Designing a minibinder against a biotin carboxyl carrier protein

The surface covered by the binder has three parts: one face of a helix near the target's N terminus, the exposed edge of a β-strand, and a patch of strands and loops where small nonpolar residues lie among charged ones. The target is the biotin carboxyl carrier protein of acetyl-CoA carboxylase from Lachnospiraceae, and the binder is a 69-residue protein with four strands and a helix. All structures and effects on binding described here are a model's predictions, plausible perhaps, but not measured.

Target sequence: MELKDIKELLKAFDESESSYFSLKQDGVNIKLKKPSETVAVSVAPVAQADPVAMPQASAQAAQPVPAASTTEAEEPKEDTDGTKVLAPLVGVFYAAPTPEASAYVQVGDIVKEGQILCLIEAMKMMSEITAPKDGVIKKIYVKNQDVVGFEDPLFLIGD

Starting binder sequence: PPQGRLPINVRGREYMALWRYRDRVLELWAFNREYGELLMYIRMPVRREREVRRIVRELIDEFIRIVRR

This is the structural model for those sequences.
């Protein structure tokens, strides 16, 4: 599948009434979505509905069961693949809060749960990425100013 | 590795395109900048690095055509 075919697909999507398209074939992955639009709620004179609500706070999710929710109970073998910290959004990775500042962390640093590890810039804002647990930075997979995709590995935290 | 970002403004609406090329694969994301709504994602093999910038430009042009409506 060549660029020419992809462009024809994009054009066909644009001309269609579909609001979403997904294709995964031959090493190509395409996902398209048209911008969301607000739908008008009312139009001509309508019969009114009673404004009485029946709001029920029905959120009694049975939150179970803790049971075997194991947190890495016992590390069996290679020790530690550790815990990977994944990018929660697409954006640009920054290792420090400003160009003049030192990086938040380096390989070998001890970190605490909640400690800021980096920033990802997208959407006119910087998102702080924090450590999900205490541990040691075993590896940093990305470099300052790299483009990162959703769920790209950023850090490996081990014991 | 080749990568880039391009802010895009169409009729006062702001978008962002991000792209990267590694391991002979091009990935491009284009999204609404206000909330990050992903509008276009393309992953495709690109055999020659020299063609990446041309392909990115052509994909961005198509994105602009789609969002101009």
């Amino acid at each position: 599948m060549e660029l020419k075919d992809i462009k024809e697909l994009l054009k066909a999507f644009d001309e269609s009434e579909s609001s979403y398209f997904s294709l995964k074939q031959d090493g190509v992955n395409i996902k398209l979505k048209k911008p969301s639009e607000t739908v008008a709620v009312s139009v001509a004179p309508v019969a009114q509905a009673d404004p009485v609500a029946m709001p029920q706070a029905s959120a009694q999710a049975a939150q179970p069961v803790p049971a075997a929710s194991t947190t890495e109970a016992e590390e069996p073998k290679e020790d530690t693949d550790g815990t990977k910290v994944l990018a929660p959004l697409v954006g640009v990775f920054y290792a420090a809060p400003t160009p003049e500042a030192s990086a938040y962390v380096q390989v070998g640093d001890i970190v605490k749960e909640g400690q800021i590890l980096c920033l990802i810039e997208a959407m006119k804002m910087m998102s702080e990425i924090t450590a999900p647990k205490d541990g040691v930075i075993k590896k940093i997979y990305v470099k300052n100013q790299d483009v990162v995709g959703f769920e790209d590995p950023l850090f490996l935290i081990g014991d | 590795p080749p990568q880039g970002r391009l802010p895009i403004n169409v009729r006062g609406r702001e978008y962002m395109a991000l792209w990267r090329y590694r391991d002979r694969v091009l990935e491009l994301w284009a999204f609404n900048r206000e909330y990050g709504e992903l509008l276009m994602y393309i992953r495709m093999p690109v055999r020659r690095e020299r063609e990446v910038r041309r392909i990115v430009r052509e994909l961005i042009d198509e994105f602009i055509r789609i969002v101009r409506r």

Every mutation is made in the binder. Each variant is built on and compared with the reference, the best design up to that point, and is carried forward only if it does better.

The first variant, Gln3Asn with Glu58Met, is predicted to impair binding. Gln3, on the binder's first strand, hydrogen-bonds to the target's Asp146 and to the backbone of Gln145 and Val147. Asparagine, one carbon shorter, only grazes Asp146. On the binder's helix, Met58 still lies against the target's Leu3 and Lys7 but cannot form the glutamate's salt bridge to Lys7. Either loss could be responsible.

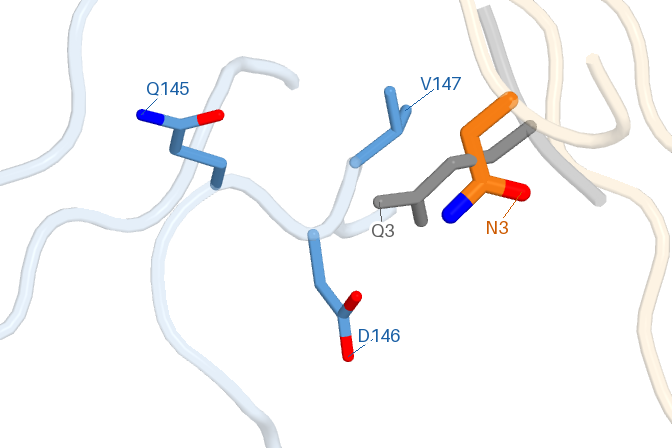
Gln3Asn near the target's Gln145, Asp146 and Val147, with the old side chain gray, the new one orange and target residues blue. These views use one predicted model apiece and draw its polar contacts as dashes; the text goes by what most predictions agree on, which may be fewer bonds.

At the same positions, Gln3Trp and Glu58Trp are predicted to impair binding severely. The model cannot place this binder with confidence, so no new contacts can be described. Large rigid rings are probably poor substitutes for flexible side chains that make specific polar bonds.

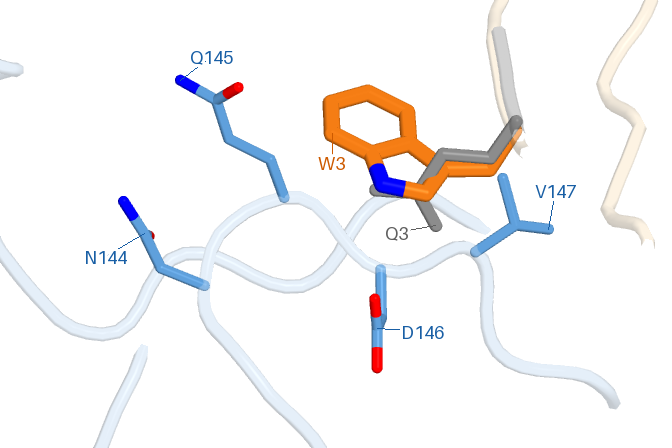
Gln3Trp with target residues Asn144 to Val147.

Combining Leu18Pro with Leu39Glu gives weaker predicted binding. Leu18, on the second strand, covers the target's Val90, Gly91 and Val147, whereas proline reaches only Val90 and lacks the amide hydrogen that a strand normally uses for pairing. Glu39 preserves the backbone hydrogen bond to the target's Lys33 and the contact with Pro35, which makes the proline the likelier cause.

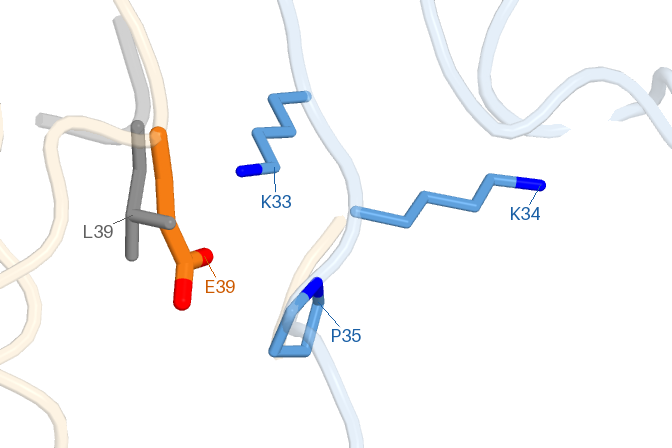
Leu39Glu beside the target's Lys33, Lys34 and Pro35.

Arg33Ser together with Tyr41Trp leaves predicted binding about the same, and the reference stays. In a binder loop, serine gives up most of the arginine's contact with the target's Met123 and Lys124. On the fourth strand, Trp41 rests against the target's Asn29 and Lys31 as tyrosine does and keeps the backbone bond to Lys31. Both positions seem tolerant, unless the two effects cancel.

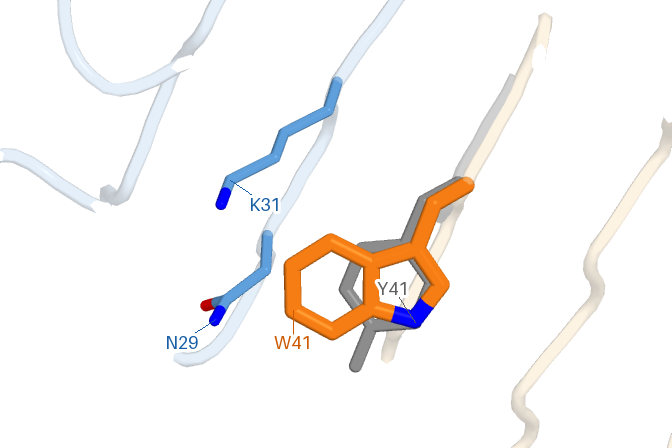
Tyr41Trp next to Asn29 and Lys31 of the target.

A large loss of binding is predicted for Trp29Ala with Tyr35Met. From the third strand, the indole of Trp29 spans the target's Val90, Val147 and Gly149, while alanine touches Val90 alone. Binder salt bridges to the target's Glu121 and Lys124 also disappear. Since Tyr35 has only a marginal contact with the target's Met123 to lose, uncovering the nonpolar patch is the more plausible explanation.

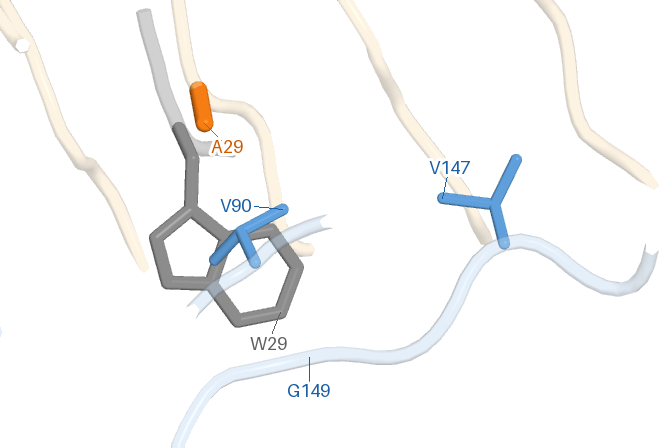
Trp29Ala with the target's Val90, Val147 and Gly149.

The variant carrying Leu18Ile, Arg20Thr, Glu37Met and Glu62Asp is predicted to impair binding greatly, and it yields no reliable model of the complex. In the reference, Arg20 bonds to the target's Val147 backbone and Asp152, Glu37 pairs with the target's Lys33, and Glu62 lies against its Lys7 and Leu10. The mutations remove two charges used in salt bridges and reshape two other contacting side chains, so blame cannot be assigned to any one.

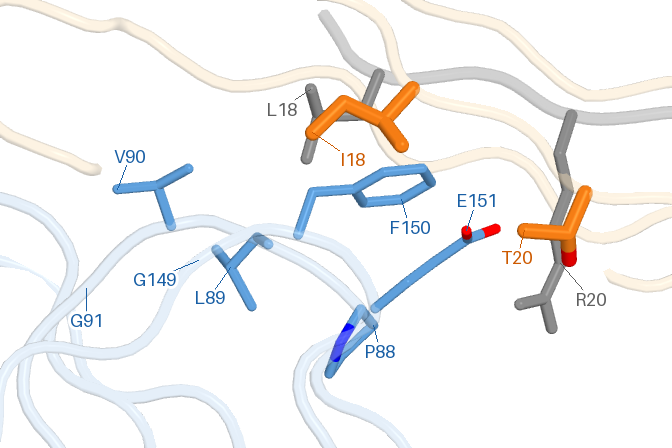
Leu18Ile and Arg20Thr with target residues Pro88 to Gly91 and Gly149 to Glu151.

Arg33Asp and Gly36Lys together are predicted to improve binding, and this variant becomes the reference. Gly36 hardly meets the target, but lysine extends along the target's Met123 and Met125 and hydrogen-bonds to the Met123 backbone. Its hydrocarbon stem suits the methionines, and its amino group suits a backbone carbonyl. Asp33 retains the contacts with the target's Met123 and Lys124 and may help by removing a positive charge near that lysine. Elsewhere, the binder's Leu18 shifts from the target's Val90 to Val92, and its Phe31 picks up Val90.

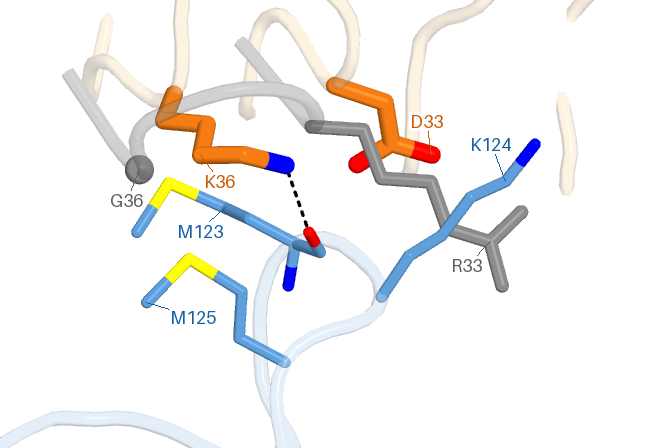
Arg33Asp and Gly36Lys beside the target's Met123, Lys124 and Met125.

Leu18Ala with Arg43Lys sharply impairs predicted binding. Alanine leaves the target's Gly91 and Val92 uncovered and merely brushes Val147. Lys43, like the arginine, contacts the target's Asn29 and pairs with its backbone. The smaller side chain at position 18 is therefore the main suspect, although the binder's Lys36 also loses its hydrogen bond.

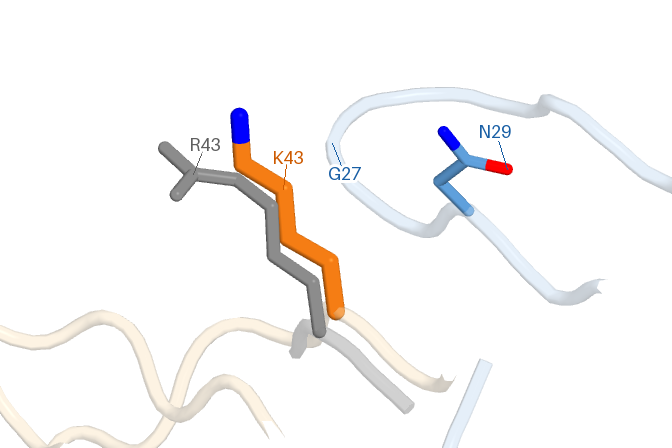
Arg43Lys near the target's Gly27 and Asn29.

Two conservative mutations, Arg20Lys and Ile66Leu, are predicted to impair binding markedly. Lys20 keeps the salt bridge to the target's Asp152 but loses the hydrogen bond to the Val147 backbone; arginine's broad guanidinium group is better able to serve two partners at once. On the helix, Leu66 keeps contact with the target's Asp14 but loses Leu10. Preserving charge or hydrophobicity does not guarantee the same contacts.

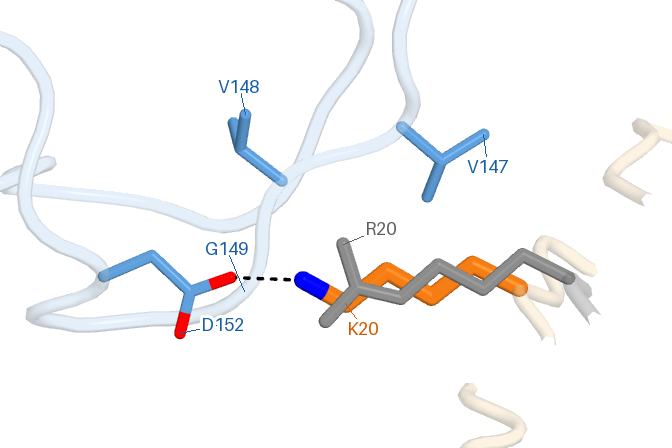
Arg20Lys with the target's Val147, Val148, Gly149 and Asp152.

With Glu14Asp and Asn32Asp, predicted binding improves, and both join the reference. The binder's Asp14 forms the same salt bridge to the target's Lys124 as glutamate, and position 32 remains at the fringe of the target's Met123. The binder's Tyr35 gains a contact with the target's Ser36. Contacts at the mutated positions do not explain the gain, though extra negative charge may favor the approach to Lys124.

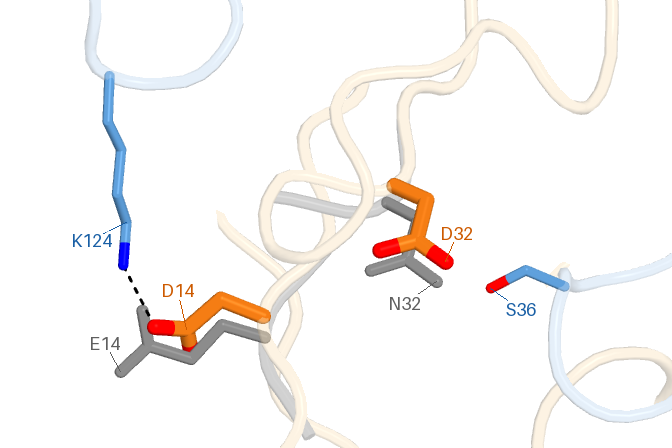
Glu14Asp and Asn32Asp with the target's Ser36 and Lys124.

Introducing Gln3His, Arg20Met, Phe31Tyr and Asp33Trp is predicted to impair binding heavily. His3 touches the target's Val147 but makes neither of the glutamine's hydrogen bonds. Met20 loses both the Val147 backbone bond and the salt bridge to the target's Asp152. Tyr31 largely withdraws from the target's Val90 and Met123, and Trp33 exchanges Lys124 for Met125. The collapse of the polar network around Val147 probably matters, but its share cannot be separated.

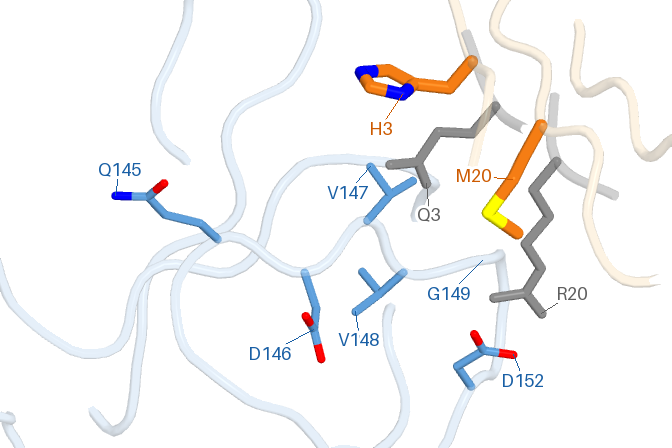
Arg20Met and Gln3His with target residues Gln145 to Gly149 and Asp152.

Pro1Ser, Glu27Asn, Glu34Asp and Ile66Met are predicted to improve binding, and all four are carried forward. Positions 1 and 27 have no lasting contact with the target before or after. In the loop, Asp34 forms a salt bridge to the target's Lys124, which Glu34 makes in the starting design but has since lost. The longer, unbranched Met66 trades the target's Leu10 for Phe13, a good partner for its sulfur-containing chain, and stays against the target's Asp14. Either new contact could contribute.

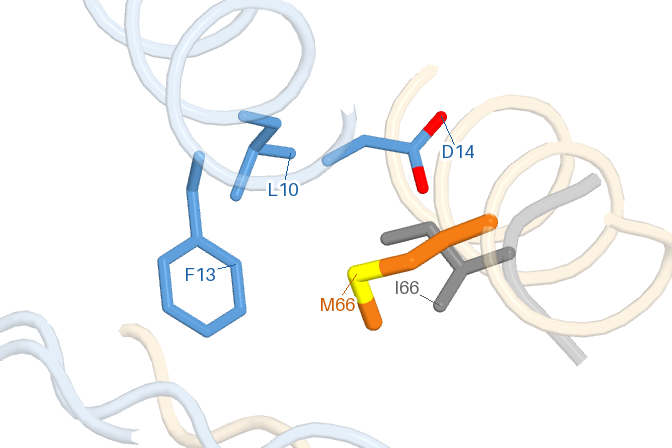
Ile66Met beside Leu10, Phe13 and Asp14 of the target.

The model predicts that Leu18Ile with Trp19Leu impairs binding. Isoleucine, which branches closer to the backbone, contacts the target's Val147 in place of Gly91 and Val92, suggesting that shape matters here as well as size. Position 19 only skims Val147 in either form, though losing a tryptophan could affect the binder's own fold.

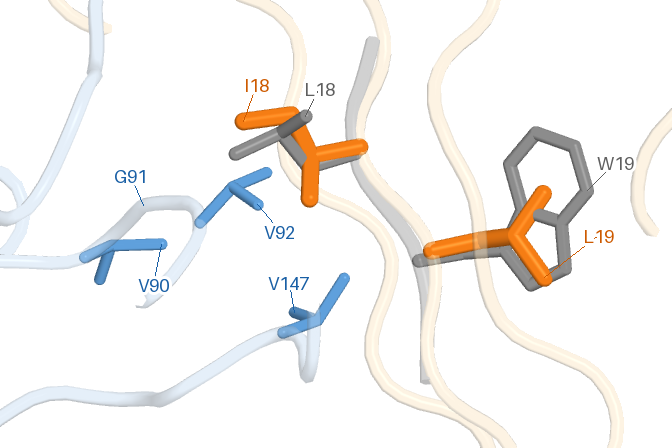
Leu18Ile and Trp19Leu with the target's Val90, Gly91, Val92 and Val147.

Pairing Asp33Tyr with Lys36Gly is also predicted to impair binding. Tyr33 keeps the contacts with the target's Met123 and Lys124 and adds a hydrogen bond to the Lys124 backbone. Glycine, however, gives up the lysine's hydrogen bond and nearly all its contact with the two target methionines, a loss that the tyrosine apparently cannot offset.

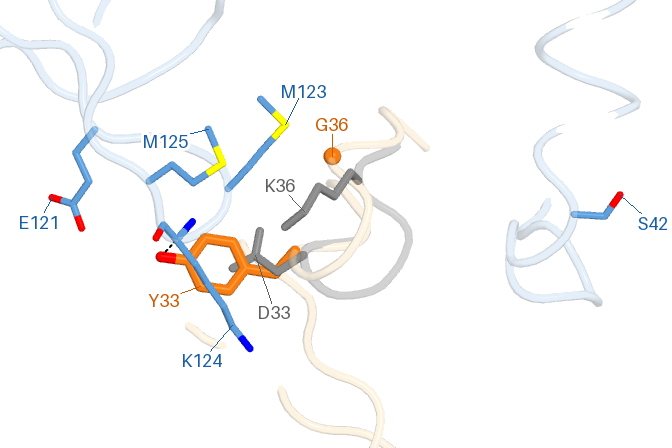
Asp33Tyr and Lys36Gly with the target's Ser42, Glu121, Met123, Lys124 and Met125.

Predicted binding falls when Arg22Asn is combined with Glu37Phe. Arg22 forms a second salt bridge to the target's Asp152, which the short, neutral asparagine does not reach. Glu37 pairs with the target's Lys33 and hydrogen-bonds to Ser36, while phenylalanine does neither and just grazes Met123. Each mutation removes a complementary charge.

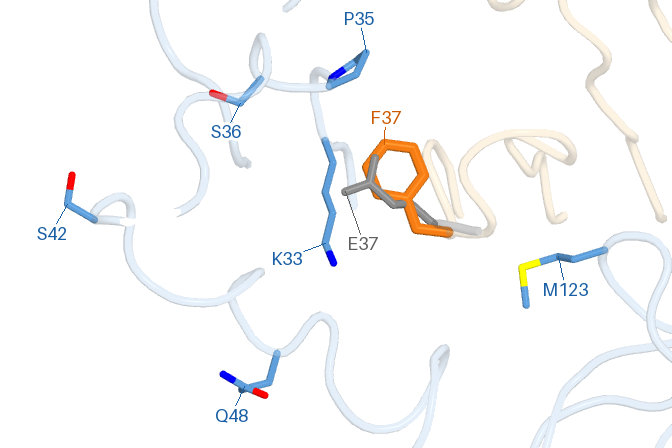
Glu37Phe with the target's Lys33, Pro35, Ser36, Ser42, Gln48 and Met123.

Asp34Glu and Lys36Gly, which restore two starting residues, are predicted to impair binding strongly. Glu34 fails to hold the salt bridge to the target's Lys124, and Gly36 again leaves the target's methionines almost untouched. Both variants that remove Lys36 thus do worse, which supports its importance, though neither tests it alone.

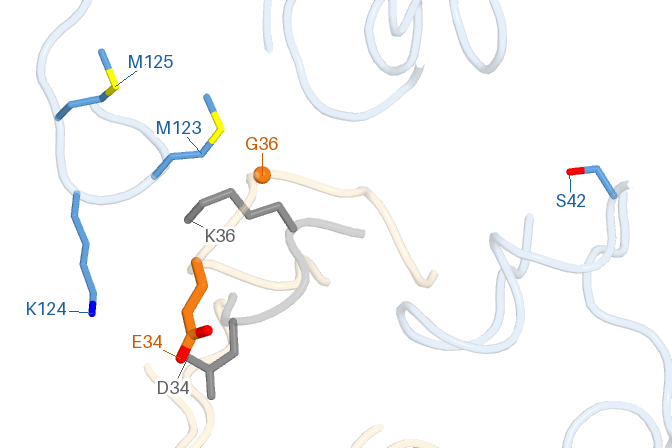
Lys36Gly and Asp34Glu with the target's Ser42, Met123, Lys124 and Met125.

The best design overall carries Pro1Ser, Glu14Asp, Glu27Asn, Asn32Asp, Arg33Asp, Glu34Asp, Gly36Lys and Ile66Met. It is predicted to bind far better than the starting design, and its interface is modelled with confidence.

Final binder sequence: SPQGRLPINVRGRDYMALWRYRDRVLNLWAFDDDYKELLMYIRMPVRREREVRRIVRELIDEFIRMVRR

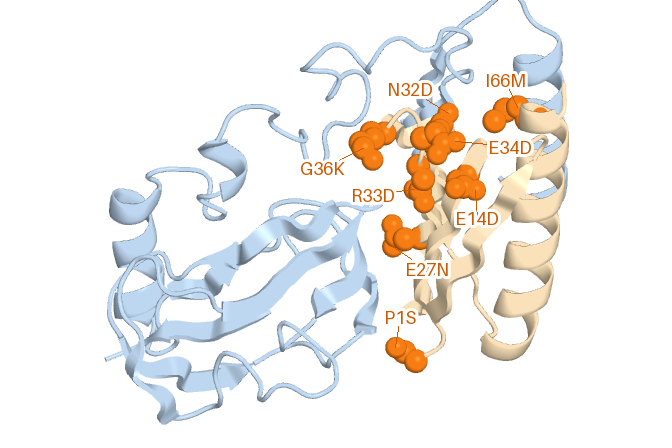
The final complex, with the target pale blue, the binder pale orange and side chains that differ from the start as orange spheres.

The predictions favor a binder that engages all three parts of this surface. Binder positions 39, 41 and 43 pair with the backbone of the target's edge strand and appear to tolerate some side-chain change, while Glu37 complements the target's Lys33. The target's helix is met by nonpolar residues at binder positions 40, 42, 44, 55, 59 and 66, with Glu58 and Glu62 beside its Lys7. On the remaining patch, the binder's Leu18, Trp29 and Phe31 cover the target's valines and glycines, and Gln3, Arg20 and Arg22 supply long polar side chains for its Asp146, Val147 backbone and Asp152. Around the target's Met123 to Met125, the favored arrangement is a lysine at binder position 36, with aspartates at 14 and 34 facing Lys124.

Because every variant changes several residues, the warnings are inferences too. The predictions argue against shrinking or reshaping the binder's Leu18 and Trp29, replacing Gln3 or Arg20 even with close relatives, removing the side chain of Lys36, and exchanging salt-bridging residues for neutral ones.